Designing a minibinder against human Mucin-6

An aspartate in a loop of human Mucin-6 (MUC6) marked this binding site, with an arginine close by and a patch of nonpolar strand residues alongside. An 89-residue helical minibinder was mutated against it, each variant being made from and compared with the best design so far, the incumbent. All structures and binding changes came from a computational model, and none was measured.

Target sequence: GHCSLEGGSFVTTFDARPYRFHGTCTYILLQSPQLPEDGALMAVYDKSGVSHSETSLVAVVYLSRQDKIVISQDEVVTNNGEAKWLPYKTRNITVFRQTSTHLQMATSFGLELVVQLRPIFQAYVTVGPQFRGQTRGLCGNFNGDTTDDFTTSMGIAEGTASLFVDSWRAGNCPAALERETDPCS

Starting binder: DTLREEAERLYQEARKLMEEAIRAFEAGNFEEAFRLAMEAGRLITEAIRLAAEAIKEGDTDPWTILLLRYAEWLAEIVEEFIERVAEEL

This is the structural model for those sequences.
Amino acid sequence: GHCSLEGGSFVTTFDARPYRFHGTCTYILLQSPQLPEDGALMAVYDKSGVSHSETSLVAVVYLSRQDKIVISQDEVVTNNGEAKWLPYKTRNITVFRQTSTHLQMATSFGLELVVQLRPIFQAYVTVGPQFRGQTRGLCGNFNGDTTDDFTTSMGIAEGTASLFVDSWRAGNCPAALERETDPCS
Amino acid sequence: DTLREEAERLYQEARKLMEEAIRAFEAGNFEEAFRLAMEAGRLITEAIRLAAEAIKEGDTDPWTILLLRYAEWLAEIVEEFIERVAEEL
């Protein structure tokens, strides 16, 4: 399964459903019982500076009971707040420079993350077949059916990306619907 | 933080009970599977309440939100499992 975060705020789910959103929050990208220690992959979006309605990916975070690995657009990799030299290894995770413009996080539990640092900060998530039907978050549910990929954290299939994305916030930030009604945005 | 810590403990215990319930179901022990799943449901309901209360009281740690999302997902699984087991009783 492949999920991509491209061109600012474009996402393609594990079931190949594309969508776009505008938000300045941390969002849950992937949760699954296949991730050890209650792990989750999260994406951080911020304003891109051209207009306040434009947002782009600025960091990807893997968080579990043991690790908080942050890969940011400033090309710094941290674990639990400490900057790390690459290649960086834990028991189950290796982070290394794949090319001059790409970093890779490889794991023993079937998750792979490739981060393009330049020219645009983008991320590519790959999960093994054991994740089929066992994912939730912005990358969808990996069940082969695009019609329910916009399933919220409450289990409700939505027809619009904004309500779906808003349900997967992992921080104190304005809801996507509230931003649409702001006359100054 | 006691609300988040208690919620996490109840969530982990509910996970363990559900694993046991599934194994009992696979072994044909449907009354045991039902009892274990009902207990898991009670624990997860309380875990959700405590995590949501922590957030309401100002806990903005992403870990607390992730815990709540995992607990809500488990609750859905427990409810579906209970219905399935009840058909075998």

The aspartate was target D38 and the arginine target R65. From the binder's first helix, Q12 hydrogen-bonded to that aspartate and R15 formed a salt bridge with it. The binder's third helix supplied the rest: P62, W63 and L66 covered the patch around target A40, M42 and L63, I65 lay against target A170 and G171, and R69 reached target I28, S153 and W168. Further along, binder Y70 and W73 rested around target Q31 and S32, and binder E76 paired with target R136.

The Q12→D/L66→I variant, modelled with the target, was probably a weaker binder and was dropped. Binder D12 traded the hydrogen bond to target D38 for a salt bridge with target R65, leaving two negative charges close together. Binder I66 kept target A40 and M42 but left L63 for I28, and its backbone bonded to target Q31. Either mutation could have been responsible.

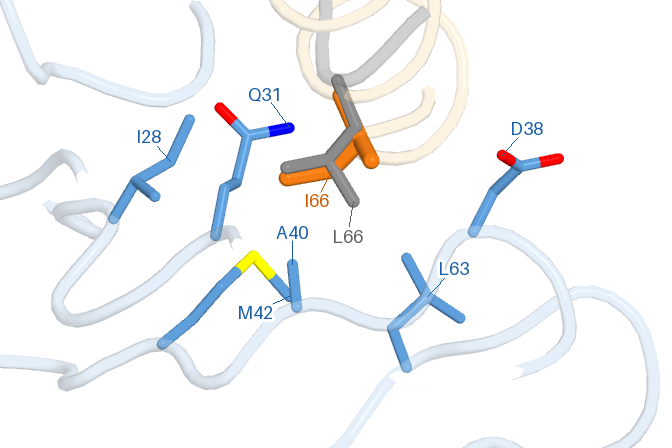
Binder L66→I, with the old side chain gray, the new one orange, and target residues including I28, A40, M42 and L63 blue. In every panel, a dashed line is a polar contact in that particular model; the description keeps to bonds found in a majority of the models.

With Q12→D/E76→Q, the complex was predicted to be about as stable as before, and the starting design stayed. Binder D12 again paired with target R65, while the salt bridge from binder position 76 to target R136 became a hydrogen bond. A neutral amide can still engage an arginine, though a small loss there could have been offset at position 12.

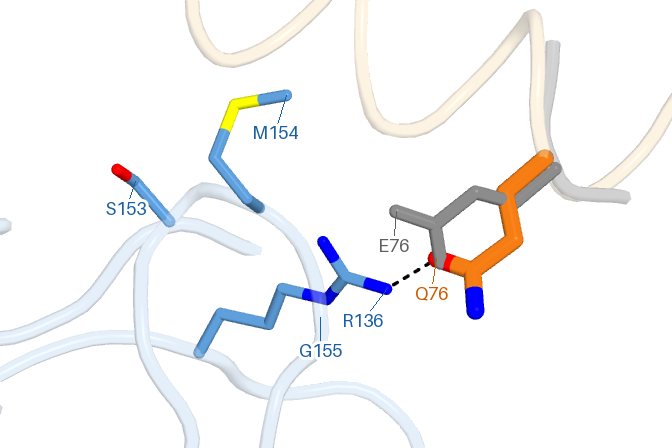
Binder E76→Q with target R136, S153, M154 and G155.

For E8→D/W63→I, binding was expected to stay level with the incumbent, which was retained. Binder D8 made a salt bridge with target R65, which E8 had only grazed. Binder W63 had spanned target D38, L63, S64 and R65, whereas the smaller isoleucine reached only the leucine. New contacts, including binder P62 against target A170, may have made up for the lost ring.

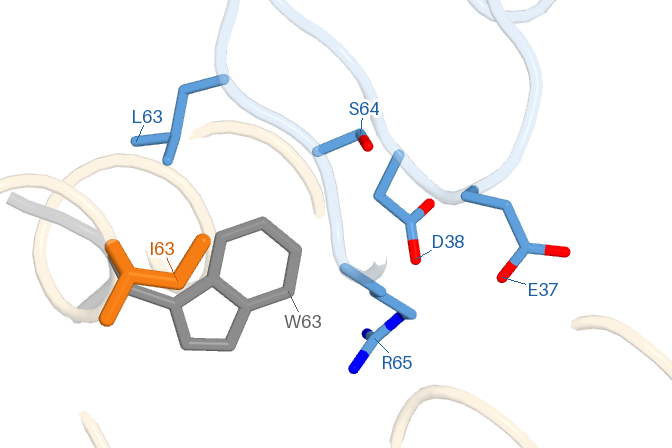
Binder W63→I with target D38, L63, S64 and R65.

The Y70→W variant was modelled as a stronger binder and became the incumbent. The tyrosine had lain against target Q31, S32 and D38, hydrogen-bonding to the backbone of S32 and G39. Tryptophan kept that packing, extended it to target P33 and bonded to the backbone of target D38 instead. Its broader ring plausibly covered these loops better, although binder W63 lost touch with target D38.

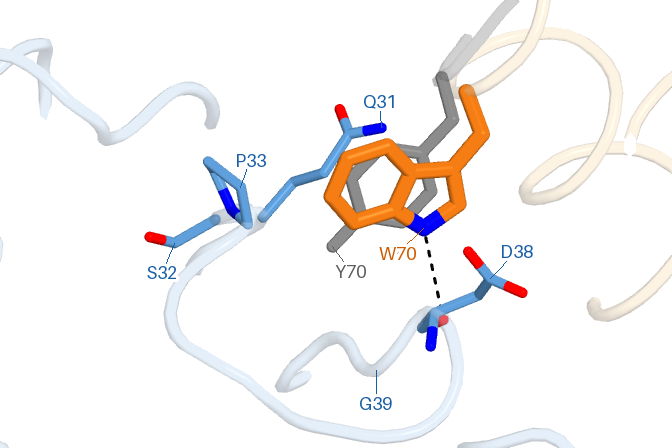
Binder Y70→W with target Q31, S32, P33, D38 and G39.

Once the binder acquired Q12→S/W70→Y, the predicted complex was slightly less stable, and neither mutation was kept. Binder S12 hydrogen-bonded to target R65 in place of D38. Binder Y70 recovered its earlier backbone bonds but gave up target P33, and binder Y11 no longer leaned against target D38. Undoing the previous gain may have been enough to explain the dip.

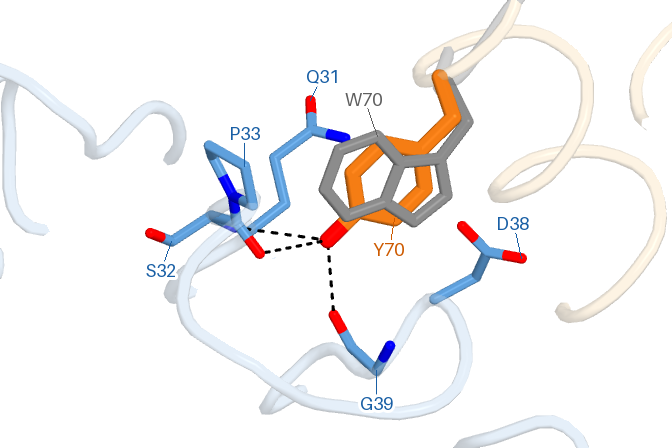
Binder W70→Y beside target Q31, S32, P33, D38 and G39.

With Y11→F/Q12→D/W70→Y, binding was expected to fall far below the incumbent's, and the variant was discarded. Binder Y11, Q12 and W70 had all hydrogen-bonded to the side chain or backbone of target D38. Changing them together may have loosened the hold on that loop, but the model could not place this binder reliably, so its contacts offered no firm explanation.

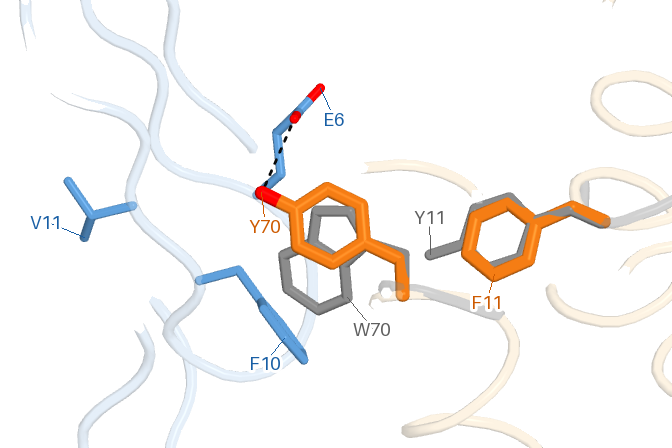
Binder W70→Y and Y11→F, with the old binder laid onto the new pose near target E6, F10 and V11.

Q12→D alone gave a slightly stronger binder in the model and was carried forward. The hydrogen bond to target D38 gave way to a salt bridge with target R65, and binder W63 regained target D38 while losing S64. Attraction to the arginine apparently just outweighed repulsion from the aspartate. This cast suspicion on L66→I in the first variant, although that binder had tyrosine at position 70.

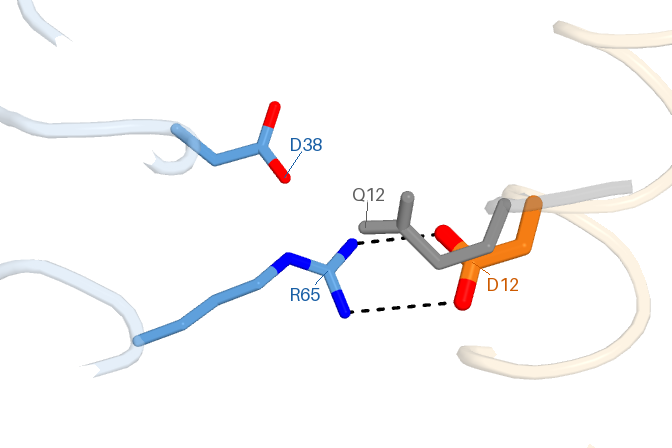
Binder Q12→D with target D38 and R65.

The mutations W70→Y/E76→D made the computed complex less stable and were set aside. Binder Y70 again fell short of target P33, while the shorter D76 still formed a salt bridge with target R136. Elsewhere, binder R15 lost its bridge to target D38, and binder L66 parted from target Q31. The cost could not be assigned to either mutation alone.

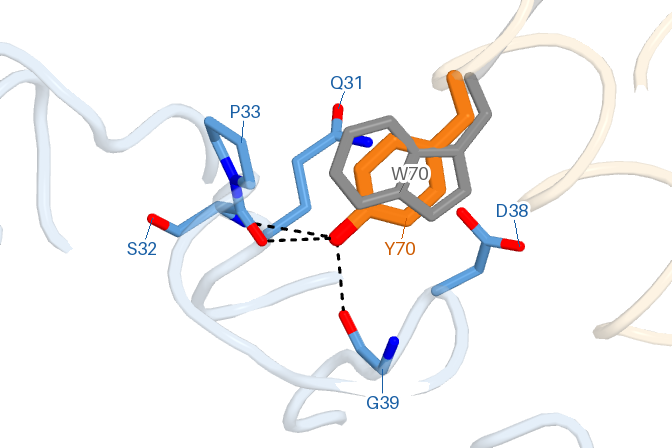
Binder W70→Y among target Q31, S32, P33, D38 and G39.

For E19→R/W70→Y, binding was expected to decrease, so the incumbent stood. Binder position 19, in the first helix, made no lasting contact with the target whichever charge it carried. The visible losses were target P33 from binder position 70 and target Q31 from binder L66. These pointed toward the tyrosine, though a longer-range effect of the charge reversal remained possible.

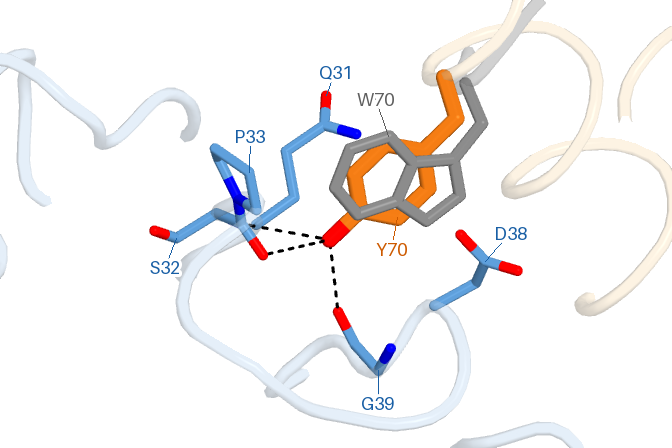
Target Q31, S32, P33, D38 and G39 around binder W70→Y.

The E8→L/W70→Y variant was modelled as a slightly stronger binder and took over as incumbent. Binder E8 had by then been lying against target R65 in a salt bridge, whereas leucine merely brushed it. Binder Y70 made its usual backbone bonds without reaching target P33, and binder L66 lost target Q31 and L63. The contacts did not explain the gain. Since tyrosine had trailed tryptophan when compared alone, leucine was the likelier source, perhaps through its strong preference for helices.

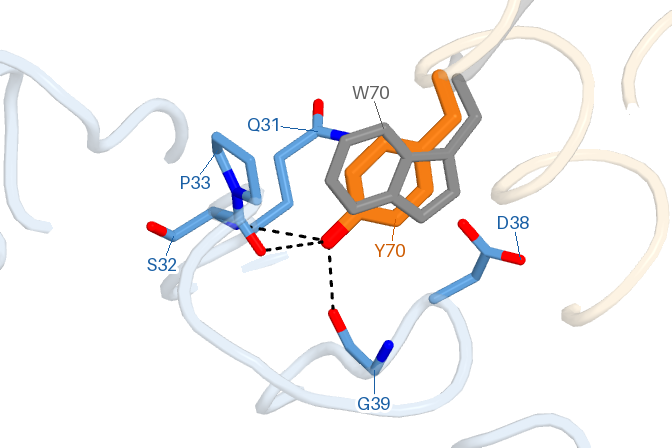
Binder W70→Y with target Q31, S32, P33, D38 and G39.

With L8→E/T64→V, the complex was predicted to be far less stable, and the pair was rejected. Binder E8 restored the salt bridge to target R65, and binder L66 gained contacts, so the interface gave no evident reason for the drop. Binder position 64 did not engage the target before or after. Losing its hydroxyl may have disturbed the binder's own third helix, but that was not tested separately.

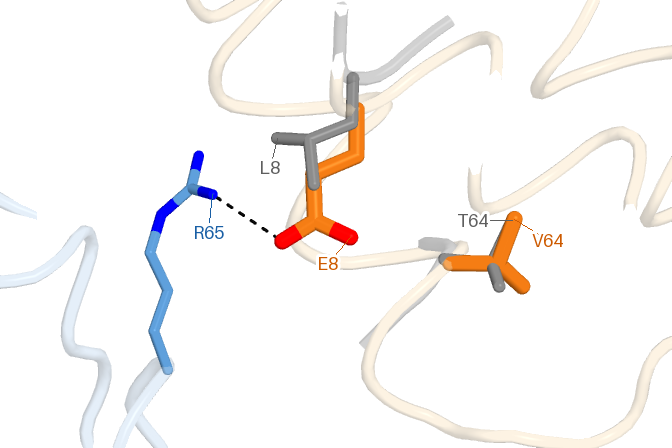
Binder L8→E/T64→V with target R65.

After L8→E/L67→F, binding was expected to decrease sharply, and the incumbent remained. This time binder E8 found no consistent partner on the target, and binder position 67 had none with either side chain. Binder W63 added target S64, which hardly accounted for a loss. One possibility was that the bulkier phenylalanine upset the packing of the helix that carried most of the interface.

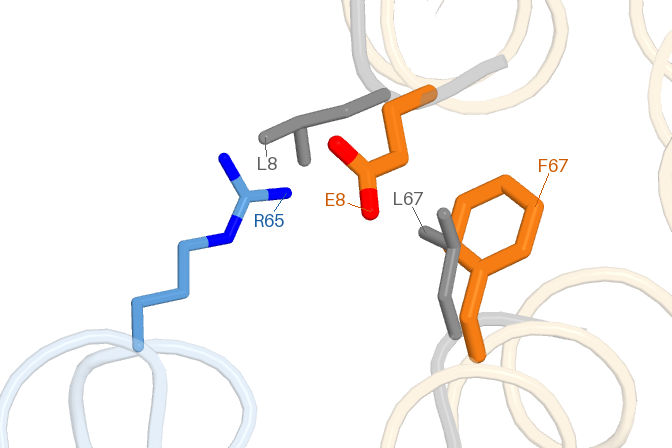
Binder L8→E/L67→F with target R65.

The L8→D/M38→K variant appeared to be a weaker binder in the model and was not kept. Binder D8 formed a salt bridge with target R65, but binder D12 lost its own bridge to that arginine, and binder R15 lost target D38. That exchange may have been a poor one, despite some new contacts along the third helix. Binder position 38, in the second helix, stayed clear of the target, so any effect of the lysine was presumably indirect.

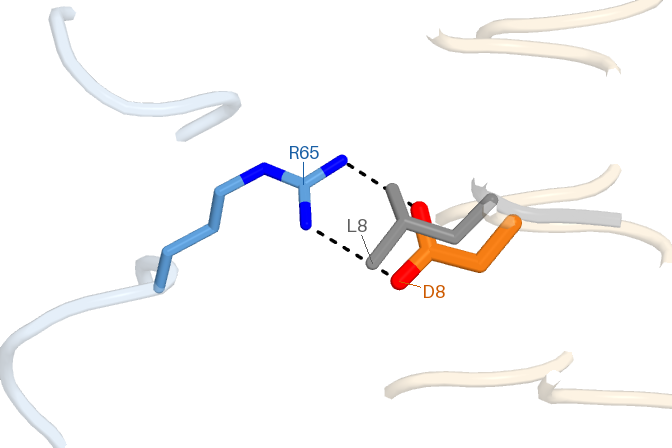
Binder L8→D with target R65.

When the binder acquired T45→E/I65→F, the predicted complex became more stable, and both mutations were carried forward. Binder F65 lay against target A170 and G171, as isoleucine had, and binder L66 regained target L63. Such small residues leave a loop's backbone accessible, which may suit a flat ring. Binder position 45, in the second helix, held no regular contact with the target, but a contribution from it could not be excluded.

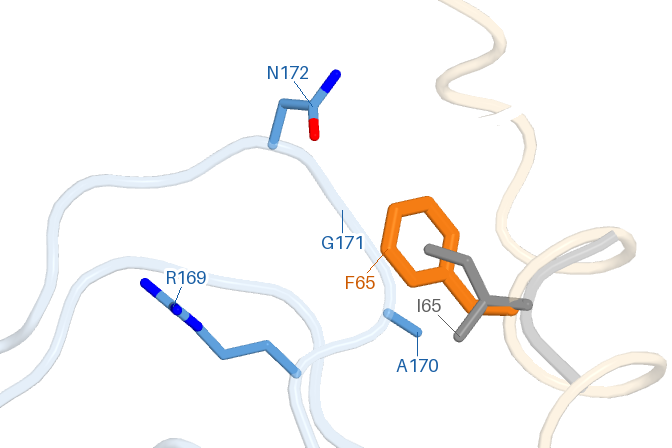
Binder I65→F with target R169, A170, G171 and N172.

With Y11→F alone, binding was expected to slip slightly, leaving the incumbent in place. Without the hydroxyl, binder position 11 lost its hydrogen bond to target D38 and only skimmed that residue and target R65. The binder gained contacts along target R169 to N172 but lost others at target I28 and L63. The missing hydrogen bond was the simplest explanation for the small cost.

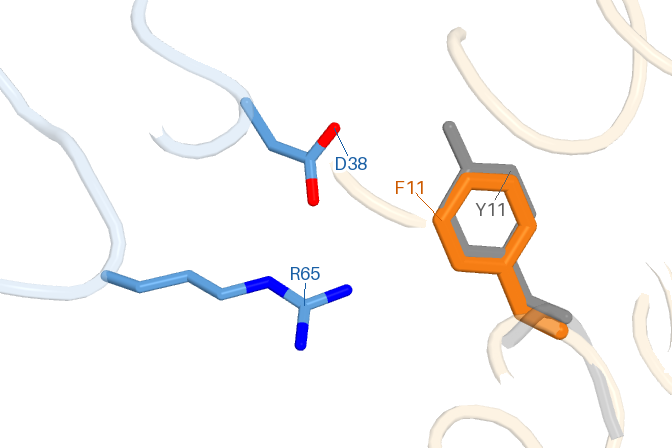
Binder Y11→F with target D38 and R65.

The R15→S/P62→Y/W63→N variant was modelled as a far weaker binder and was discarded. It removed the arginine that paired with target D38, the proline that sat on target M42 and the tryptophan that covered target D38 and L63 to R65. No trustworthy binding arrangement emerged. Losing a charge pair and so much nonpolar contact together was a plausible cause, though no single mutation could be blamed.

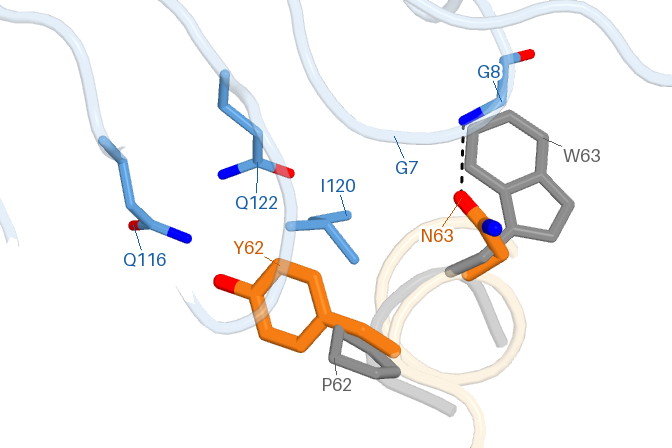
Binder W63→N and P62→Y, with the old binder laid onto the new pose near target G7, G8, Q116, I120 and Q122.

With Y11→F/T60→D/F65→Y, the computed complex was slightly more stable, making this variant the incumbent. Binder Y65 kept the ring against target A170 and G171 and added hydrogen bonds to the backbone of target G171 and N172. In the binder's loop, T60 had rested on target N172, while D60 only grazed that stretch. Binder F11 again forfeited the bond to target D38. Because that had been mildly costly alone, the other mutations presumably compensated, most plausibly through the new hydroxyl at position 65.

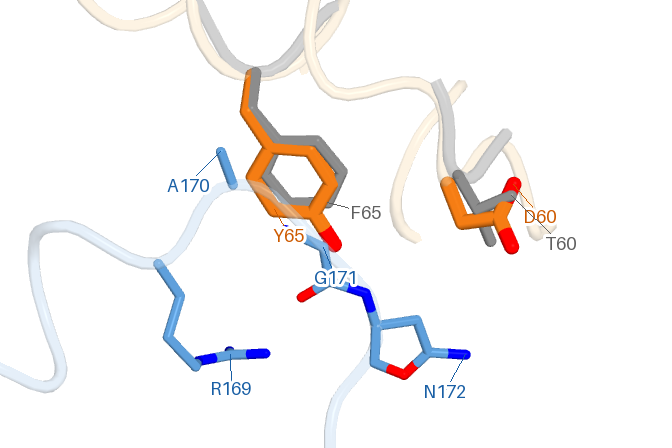
Binder F65→Y and T60→D with target R169, A170, G171 and N172.

For R15→Y/Y65→D, binding was expected to drop steeply, and the incumbent held. The binder adopted a different pose, in which Y15 lay against target R20 and bonded to its backbone, and the salt bridge to target D38 was gone. Binder D65 kept no hold on the loop that the tyrosine had covered. Removing anchors on separate parts of the site probably allowed the shift.

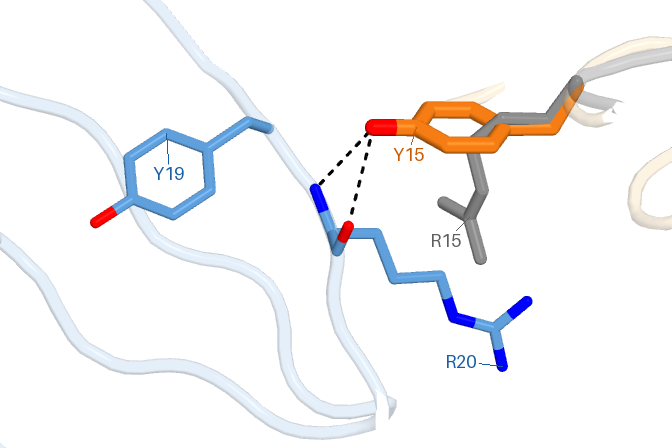
Binder R15→Y, with the old binder laid onto the new pose near target Y19 and R20.

The L8→E/L50→E/A52→Y variant seemed no different as a binder in the model and was not adopted. Binder E8 again lay against target R65 in a salt bridge. In the binder's second helix, position 50 remained out of contact and the new Y52 only just reached target M154. Glutamate at position 8 was therefore tolerable here, hinting that T64→V and L67→F had contributed to the earlier large losses.

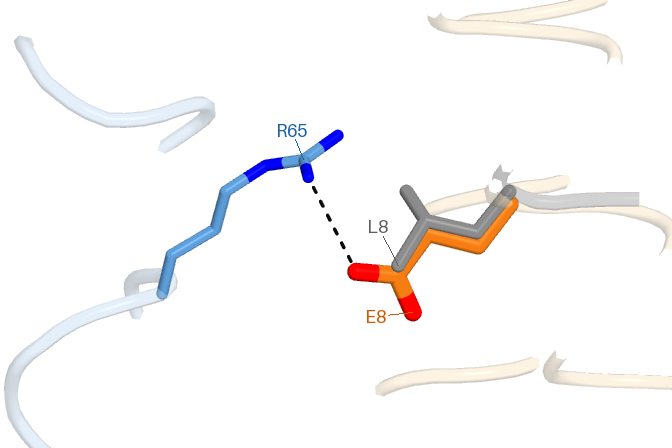
Binder L8→E with target R65.

The best design overall was the incumbent established by Y11→F/T60→D/F65→Y. It differed from the start by E8→L/Y11→F/Q12→D/T45→E/T60→D/I65→Y and was predicted to bind far better, with a confidently modelled interface.

Final binder: DTLREEALRLFDEARKLMEEAIRAFEAGNFEEAFRLAMEAGRLIEEAIRLAAEAIKEGDDDPWTYLLLRYAEWLAEIVEEFIERVAEEL

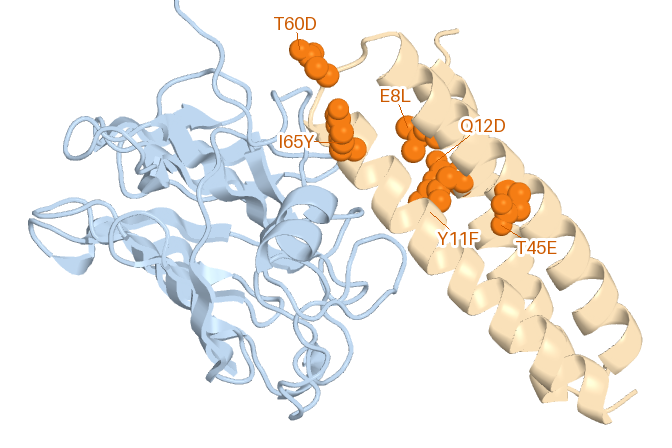
The whole final complex, with the target pale blue, the binder pale orange and the side chains that differ from the start as orange spheres.

The predictions favored a binder whose third helix laid nonpolar and aromatic side chains across the target's strands and loops. Binder P62, W63 and L66 covered the patch at target A40, M42 and L63, though isoleucine at binder position 63 was tolerated alongside E8→D. Binder position 65 did best as an aromatic residue against target A170 and G171, with tyrosine also bonding to the backbone. Binder position 70 suited a ring able to donate a hydrogen bond: tryptophan won the direct comparison, yet tyrosine served in the final design. Binder R69 and W73 made broad contacts but were never varied.

Around that core, the predictions favored binder R15 facing target D38, binder D12 facing target R65, and an acid or possibly an amide at binder position 76 facing target R136. An extra salt bridge from binder position 8 brought no evident benefit. They disfavored replacing several interface residues that included R15, as well as the variants that altered binder T64 or L67 beside the contact positions. Context also mattered, since binder F11, D12 and Y70 fared very poorly when introduced together, yet all were present in the design with the best predicted binding.